Designing a nanobody against a halobacterial output domain

The starting nanobody sits with its CDR2 along an edge strand of the target, a halobacterial output domain-containing protein from Natronoarchaeum. All structures and binding outcomes here are predictions from modelled interfaces, not measurements.

Target: MDGTHSSAARATSADESPSAGPRSYDVPDGESPSRTVVTAVADALDVDPLSLPPLYDAIDPDALDAFLDSIEGSDHRLTFSYAGVSVEFDGASRLWISRA

Starting design: QVQLVQSGGGLVQAGGSLRLSCAASVRISSLYSIGWYRQAPGKQRELVADIILQAMLLYADSGKGRFTISRDNAKNTVYLQMNRLKPEDTAVYYCHAAFNPSGSDTAWGQGTQVTVSS

Co-folded model of the target and the binder:
Amino acid sequence: MDGTHSSAARATSADESPSAGPRSYDVPDGESPSRTVVTAVADALDVDPLSLPPLYDAIDPDALDAFLDSIEGSDHRLTFSYAGVSVEFDGASRLWISRA
Amino acid sequence: QVQLVQSGGGLVQAGGSLRLSCAASVRISSLYSIGWYRQAPGKQRELVADIILQAMLLYADSGKGRFTISRDNAKNTVYLQMNRLKPEDTAVYYCHAAFNPSGSDTAWGQGTQVTVSS
């Protein structure tokens, strides 16, 4: 294995250090933000997505998607905790994952 | 119907901290959202921070890294911790609650003045 496997969201680092700092992910065209949360968190934690708790335990996925759509175009930031990490959306198409 | 009673606020020097409180007459877990707005003289009321569905925290960029919203469900109270205050934070701060996502049924607190000098 010569590096990180691709995830459903394309990871970009918020800093240049390979071991620390928030990781950023883009929501792929045609994919819901809630689905991307699960795959992005699995990638950030380097685990199988099926090993994560259901997203619904932290937040209703449909409610998350609807809320992100309702604030599109604002400069507001939305954050919540899931699977022991902090998930932050800056708009509906990019998210950041950092340790809680 | 729902009453939101605010406390905290006052005059503080730049760089200081304040904590605002808002006690609700109902369980805050029954609300769609509860949070804080502010209105500076001559400006429109703007979002500061909000708790949605008891899980999501929404923050405006203006207070990023300085303001923290929190709650105590047992006391039916939401808090706004404001650190590293700037003169630009001077405003009347309002607690706000919504019962549904459409915003058709909401309540406002009475407002509290925050003044940041120097």

Numbering runs sequentially along each chain, not by an antibody scheme. Binder L57 and Y59 make backbone hydrogen bonds with target T79 and R77. Binder I52, M56 and L58 meet a hydrophobic patch formed by target I59, L64, F67 and L78. From the framework, L47 rests on target H76, and D61 forms a salt bridge with target R77. Each mutant is compared with the incumbent, the best design so far, and every swap is in the binder.

1. The first mutant combines L57→V and L58→Y. L57 lies against target T79, and L58 against target F67, H76 and L78. Does it at least match the incumbent? No, predicted binding falls far short. No reliable pose emerges, and either swap could be responsible.

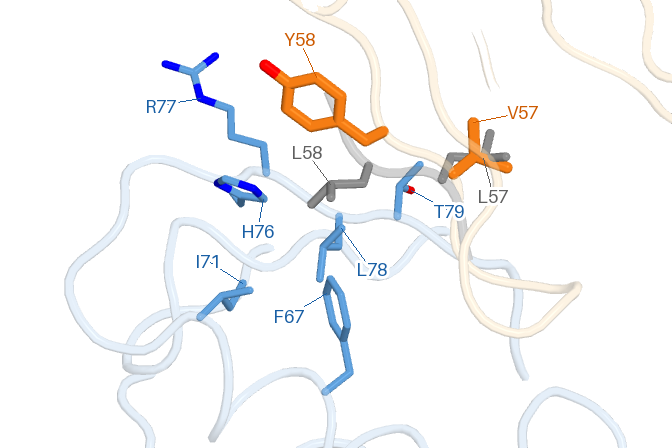
L57→V and L58→Y near target F67, H76, L78 and T79, with old side chains gray, new ones orange and target residues blue. Throughout, dashed lines are the polar contacts of just the one model drawn; a bond that most other predictions lack is treated as absent in the text.

2. A55, in CDR2, only grazes target A58, T79 and F80. How does A55→M affect binding? It is predicted to underperform the incumbent. Methionine reaches target I59, but the added contact does not explain the loss.

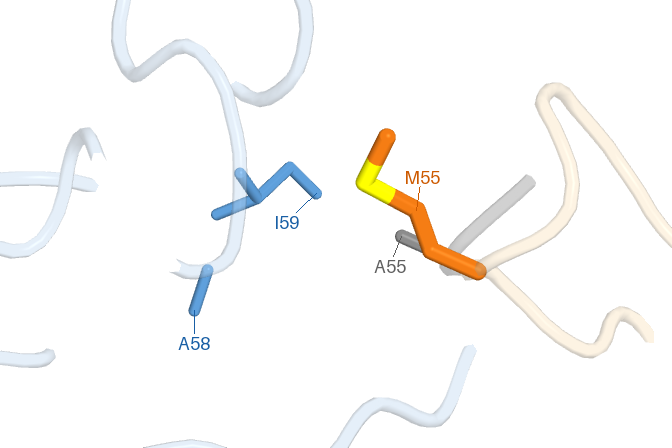
A55→M near target A58 and I59.

3. L58 nestles among target F67, H76 and L78. What would you expect from L58→I? Expect much weaker binding, with no dependable pose. Isoleucine is just as hydrophobic but branches closer to the backbone, so this site probably selects for shape.

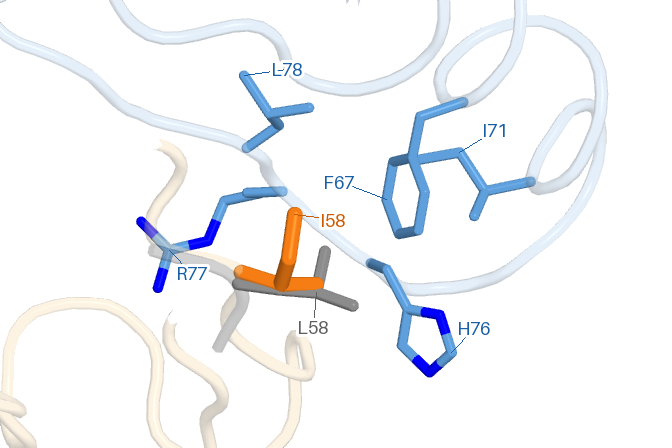
L58→I near target F67, H76 and L78.

4. A55→K replaces the alanine that skims target A58, T79 and F80. How does it stack up? It is predicted to come out ahead and becomes the incumbent. Lysine leans on target A58 and hydrogen-bonds to the backbone of target D57 and A58. Its amine can donate to carbonyl oxygens, which may explain why it helps where methionine does not.

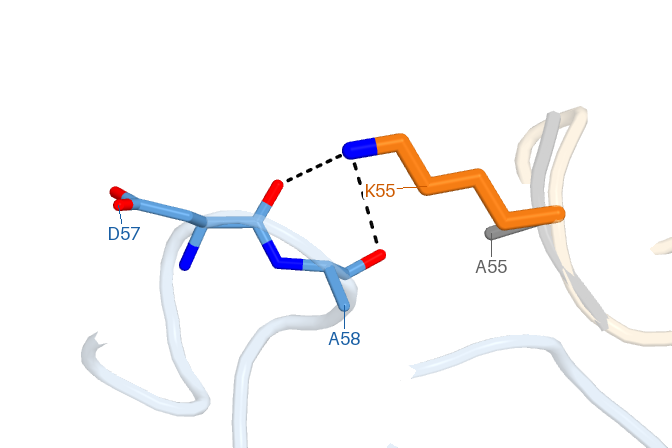
A55→K near target D57 and A58.

5. Y32, in CDR1, brushes target F67. Does Y32→L clear the incumbent's bar? No, it is predicted to fall far below. Leucine keeps no steady contact. The loss is large for so light a touch, so the tyrosine may also support the binder's own loops.

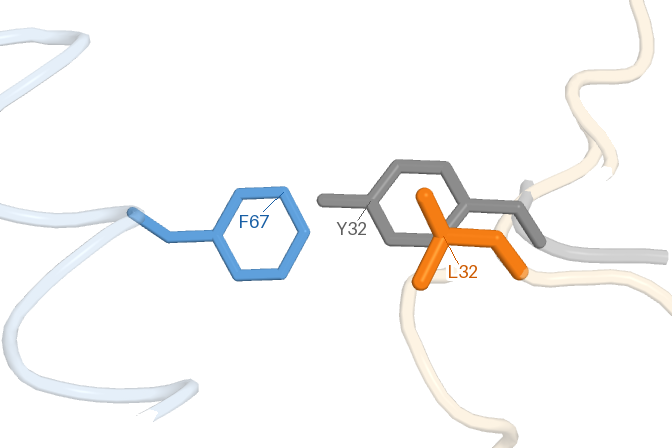
Y32→L near target F67.

6. This mutant carries Y32→P, L53→Y, L57→I and Y59→K. Y32 and L53 graze target F67 and A63, while L57 and Y59 pair with the target strand. What is their joint effect? The mutant is predicted to bind less well than the incumbent. Both backbone bonds survive, but positions 32 and 53 lose touch and I57 no longer rests on target T79. No one swap can be blamed.

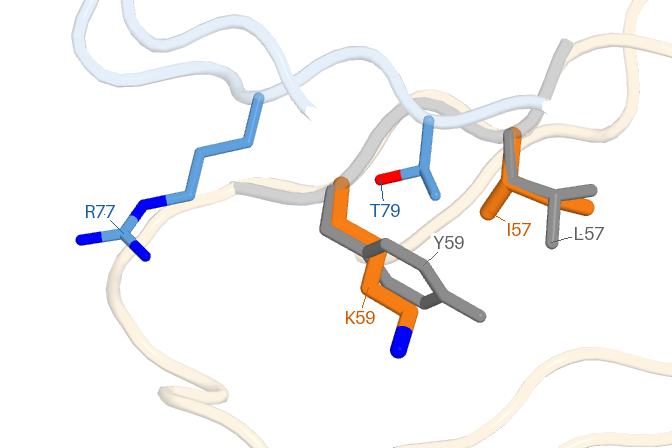
L57→I and Y59→K near target R77 and T79.

7. Next come Q54→E, K55→G, L57→E and T106→G. Q54 and T106 (CDR3) have no steady contacts, K55 bonds to the target backbone, and L57 pairs with target T79. What should you expect? Weaker binding is predicted. E57 keeps leucine's contacts, but G55 loses the lysine's bonds and binder M56 leaves target F67. Losing the lysine is a plausible cause, though it is not isolated.

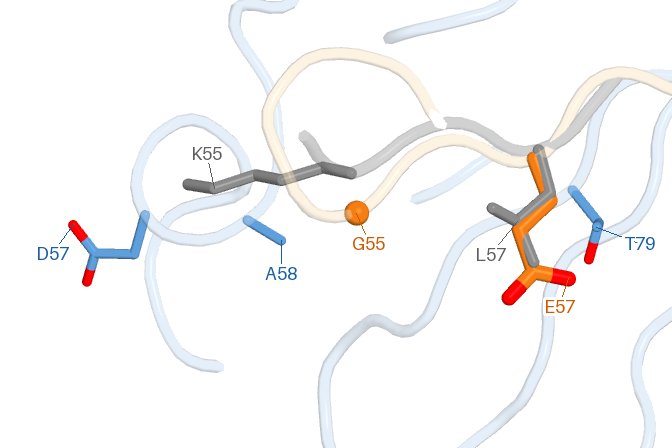
K55→G and L57→E near target D57, A58 and T79.

8. L57 both bonds to and lies against target T79. Where does L57→T alone rank? It lands behind the incumbent in predicted binding. Threonine keeps both interactions, so the contacts leave the drop unexplained.

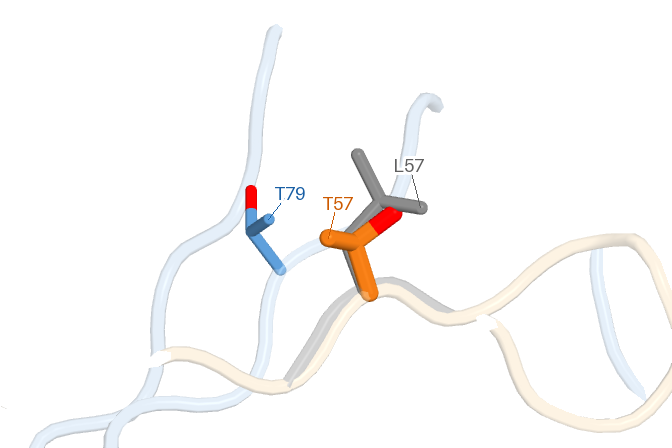
L57→T near target T79.

9. I52→V and L57→A shorten CDR2 side chains that touch target F67 and T79, respectively. Is this mutant at least as good? Yes, it is predicted to surpass the incumbent and replaces it. V52 still meets F67, and A57 keeps only its backbone bond. Binder M56 gains target F80, while binder D61 loses a backbone bond to target D75. The smaller pair may let the loop settle differently, but neither earns the credit alone.

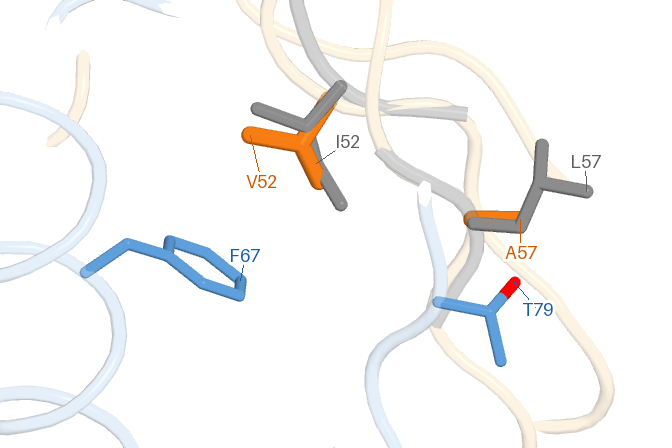
I52→V and L57→A near target F67 and T79.

10. L58→Y and Y59→H alter the leucine against target F67, H76 and L78 and the tyrosine paired with target R77. How does binding respond? It is predicted to fall far below the incumbent's, and the pose is uncertain. All three mutants lacking L58 behave this way, which points to that position without clearing H59.

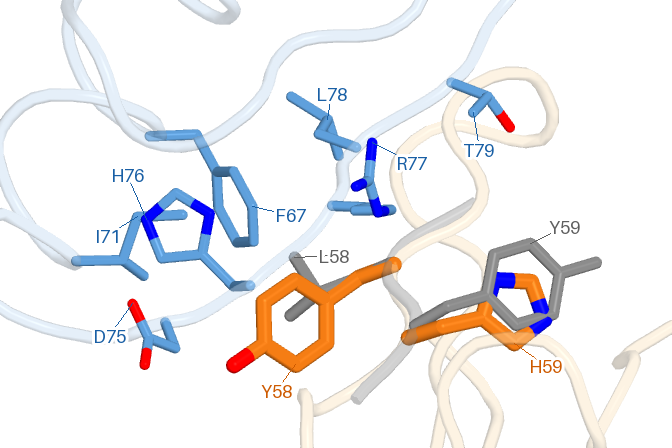
L58→Y and Y59→H near target F67, H76, R77 and L78.

11. Y59 holds target R77 backbone to backbone. What would Y59→W do by itself? Expect binding to weaken. Tryptophan keeps the bond, and the contacts offer no reason for the decline.

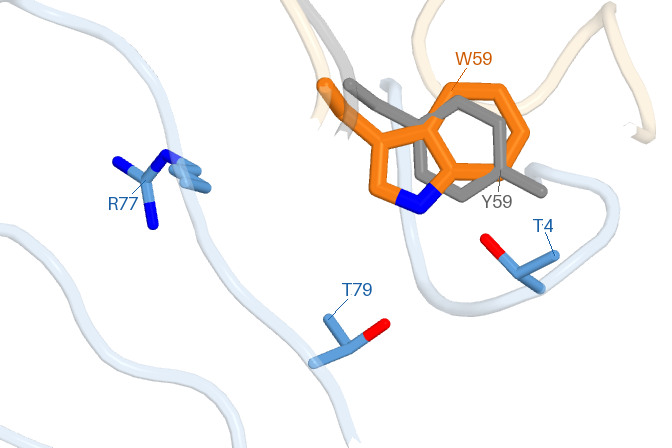
Y59→W near target T4, R77 and T79, with the old binder laid onto the new pose.

12. Q54 sits in CDR2 without a steady target contact. How does Q54→E compare? It is roughly level in the prediction, and the incumbent stays. Glutamate finds no partner either, so its charge seems to matter little here.

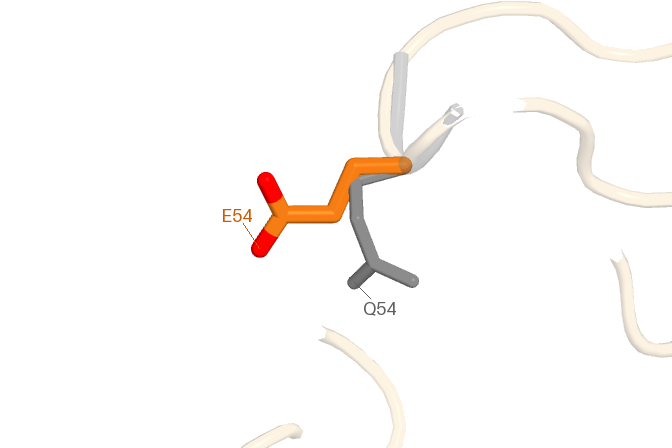
Q54→E, with no target residue close enough to draw.

13. This mutant joins Q54→E, A57→E, Y59→W and P101→A. A57 and Y59 pair with target T79 and R77, while Q54 and P101 (CDR3) make no lasting contact. Does it meet the bar? Yes, predicted binding improves, and all four swaps carry forward. Both backbone bonds persist, E54 and A101 stay clear of the target, and binder framework K64 gains a salt bridge with target E88. That bridge may contribute. Since W59 alone hurts and E54 alone is neutral, the gain cannot be read from those single swaps.

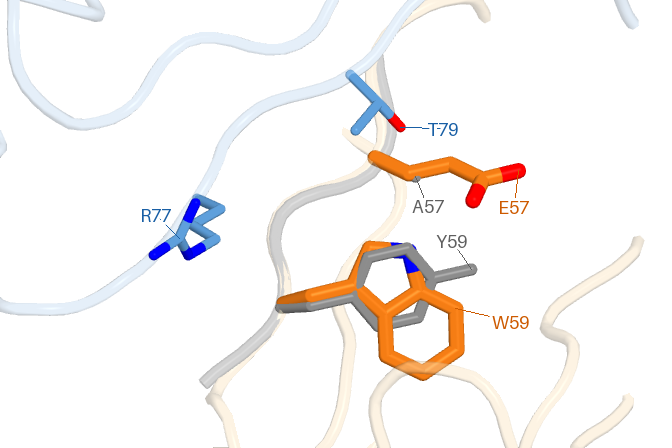
A57→E and Y59→W near target R77 and T79.

14. Consider Y32→W, K55→F, E57→Q and W59→Y. Y32 now packs against target F67, K55 only skims target A58, T79 and F80, and E57 and W59 pair with the strand. How does the mutant perform? It is predicted to trail the incumbent by a wide margin. Q57 adds a hydrogen bond to target T79, and binder D61 gains contacts with target D75. However, W32 loses F67, binder M56 loses F80, and the K64 bridge to target E88 breaks. These losses probably outweigh the gains.

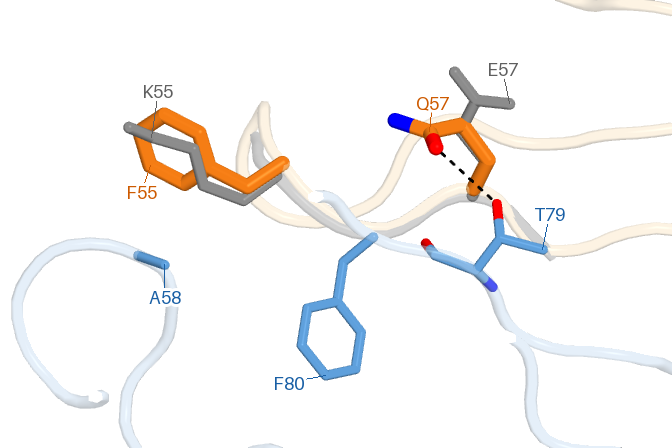
K55→F and E57→Q near target A58, T79 and F80.

15. M56 reaches target I59, L64, L78 and F80. What do you expect of M56→I? Expect far weaker binding. Isoleucine retains only I59 and L78, suggesting that this hollow needs methionine's long, flexible chain.

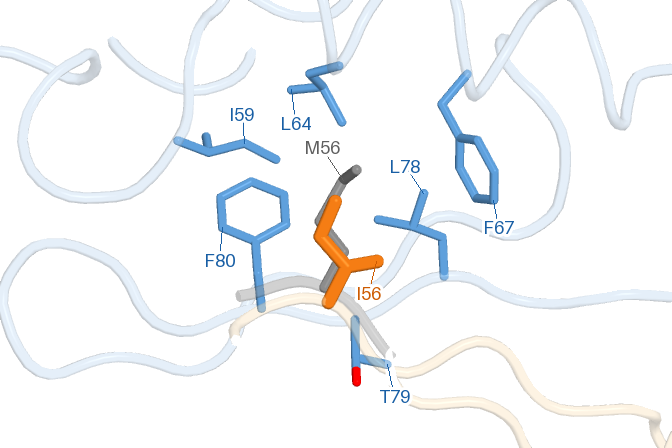
M56→I near target I59, L64, L78 and F80.

16. E57→D and W59→Y change the residues bonded to target T79 and R77. How does this pair stack up? It is predicted to fall behind. The backbone bonds remain, but binder K64 again loses target E88. Positions 57 and 59 may together influence how the framework sits.

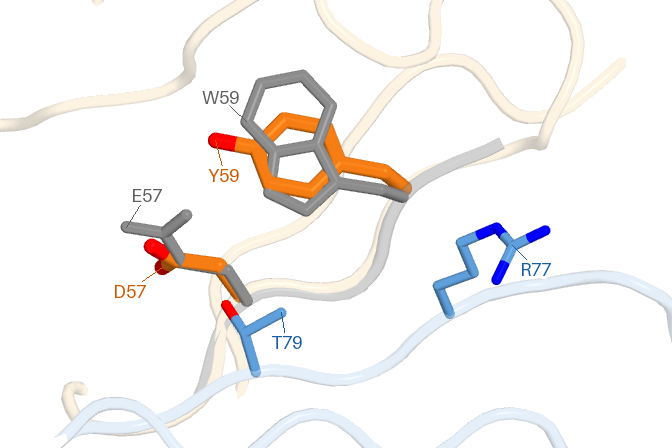
E57→D and W59→Y near target R77 and T79.

17. S104, in CDR3, has no steady hold on the target. Does S104→D keep up with the incumbent? Yes, it matches it in the prediction, but is not carried forward. Aspartate also stays out of contact, which probably explains the tie.

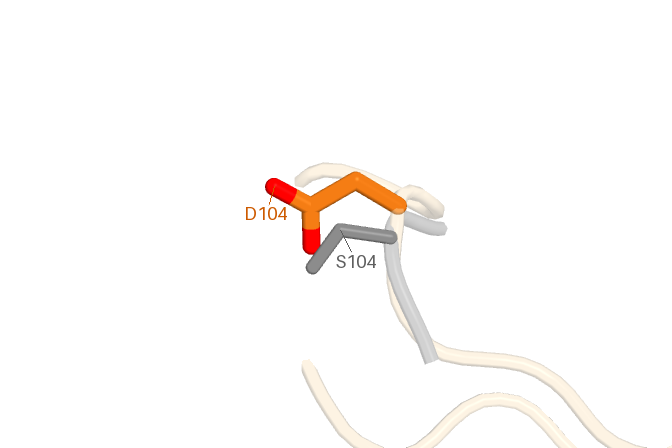
S104→D, with no target residue close enough to draw.

18. L31, in CDR1, makes no lasting target contact. What effect does L31→F have? The mutant is predicted to bind about as well, and the incumbent stands. The ring finds nothing on the target to settle against.

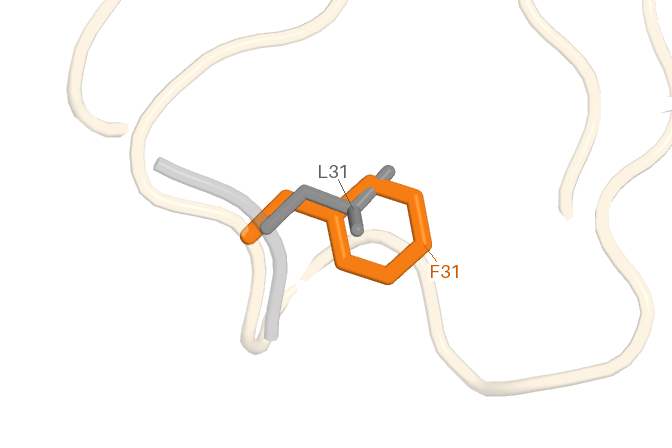
L31→F, with no target residue close enough to draw.

The best design overall is mutant 13, which differs from the start by I52→V, Q54→E, A55→K, L57→E, Y59→W and P101→A. Its modelled interface is confident, and its predicted binding is far better than the start's.

Final design: QVQLVQSGGGLVQAGGSLRLSCAASVRISSLYSIGWYRQAPGKQRELVADIVLEKMELWADSGKGRFTISRDNAKNTVYLQMNRLKPEDTAVYYCHAAFNASGSDTAWGQGTQVTVSS

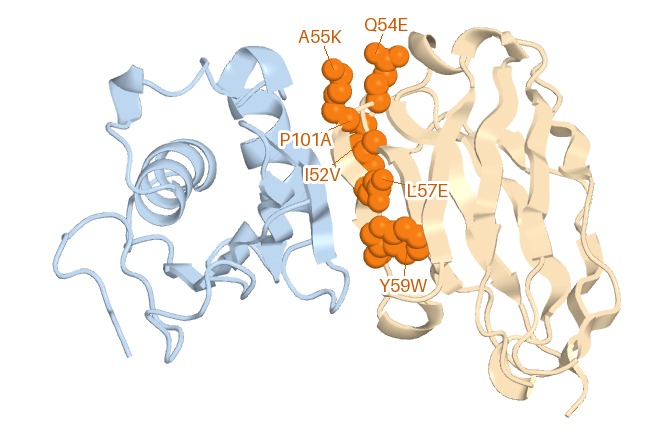
The final complex, with the target pale blue, the binder pale orange and side chains that differ from the start as orange spheres.

The predictions favor a binder that pairs its backbone with target T79 and R77 through positions 57 and 59 and fills the hydrophobic patch alongside. Keep flexible M56 against target I59, L64, L78 and F80, and L58 against target F67, I71, H76 and L78. Binder Y32 and a compact V52 also cover F67. Lysine is favored at binder position 55, although its hydrogen bonds do not persist in the final model. E57 and W59 are supported only within their combination. In the framework, L47 rests on target H76, while D61 and K64 supply opposite charges for target R77 and E88.

The predictions argue against isoleucine at 56 or 58, replacing Y32, methionine at 55 and threonine at 57. Single swaps at binder positions 31, 54 and 104, which lack steady contacts, make little computed difference.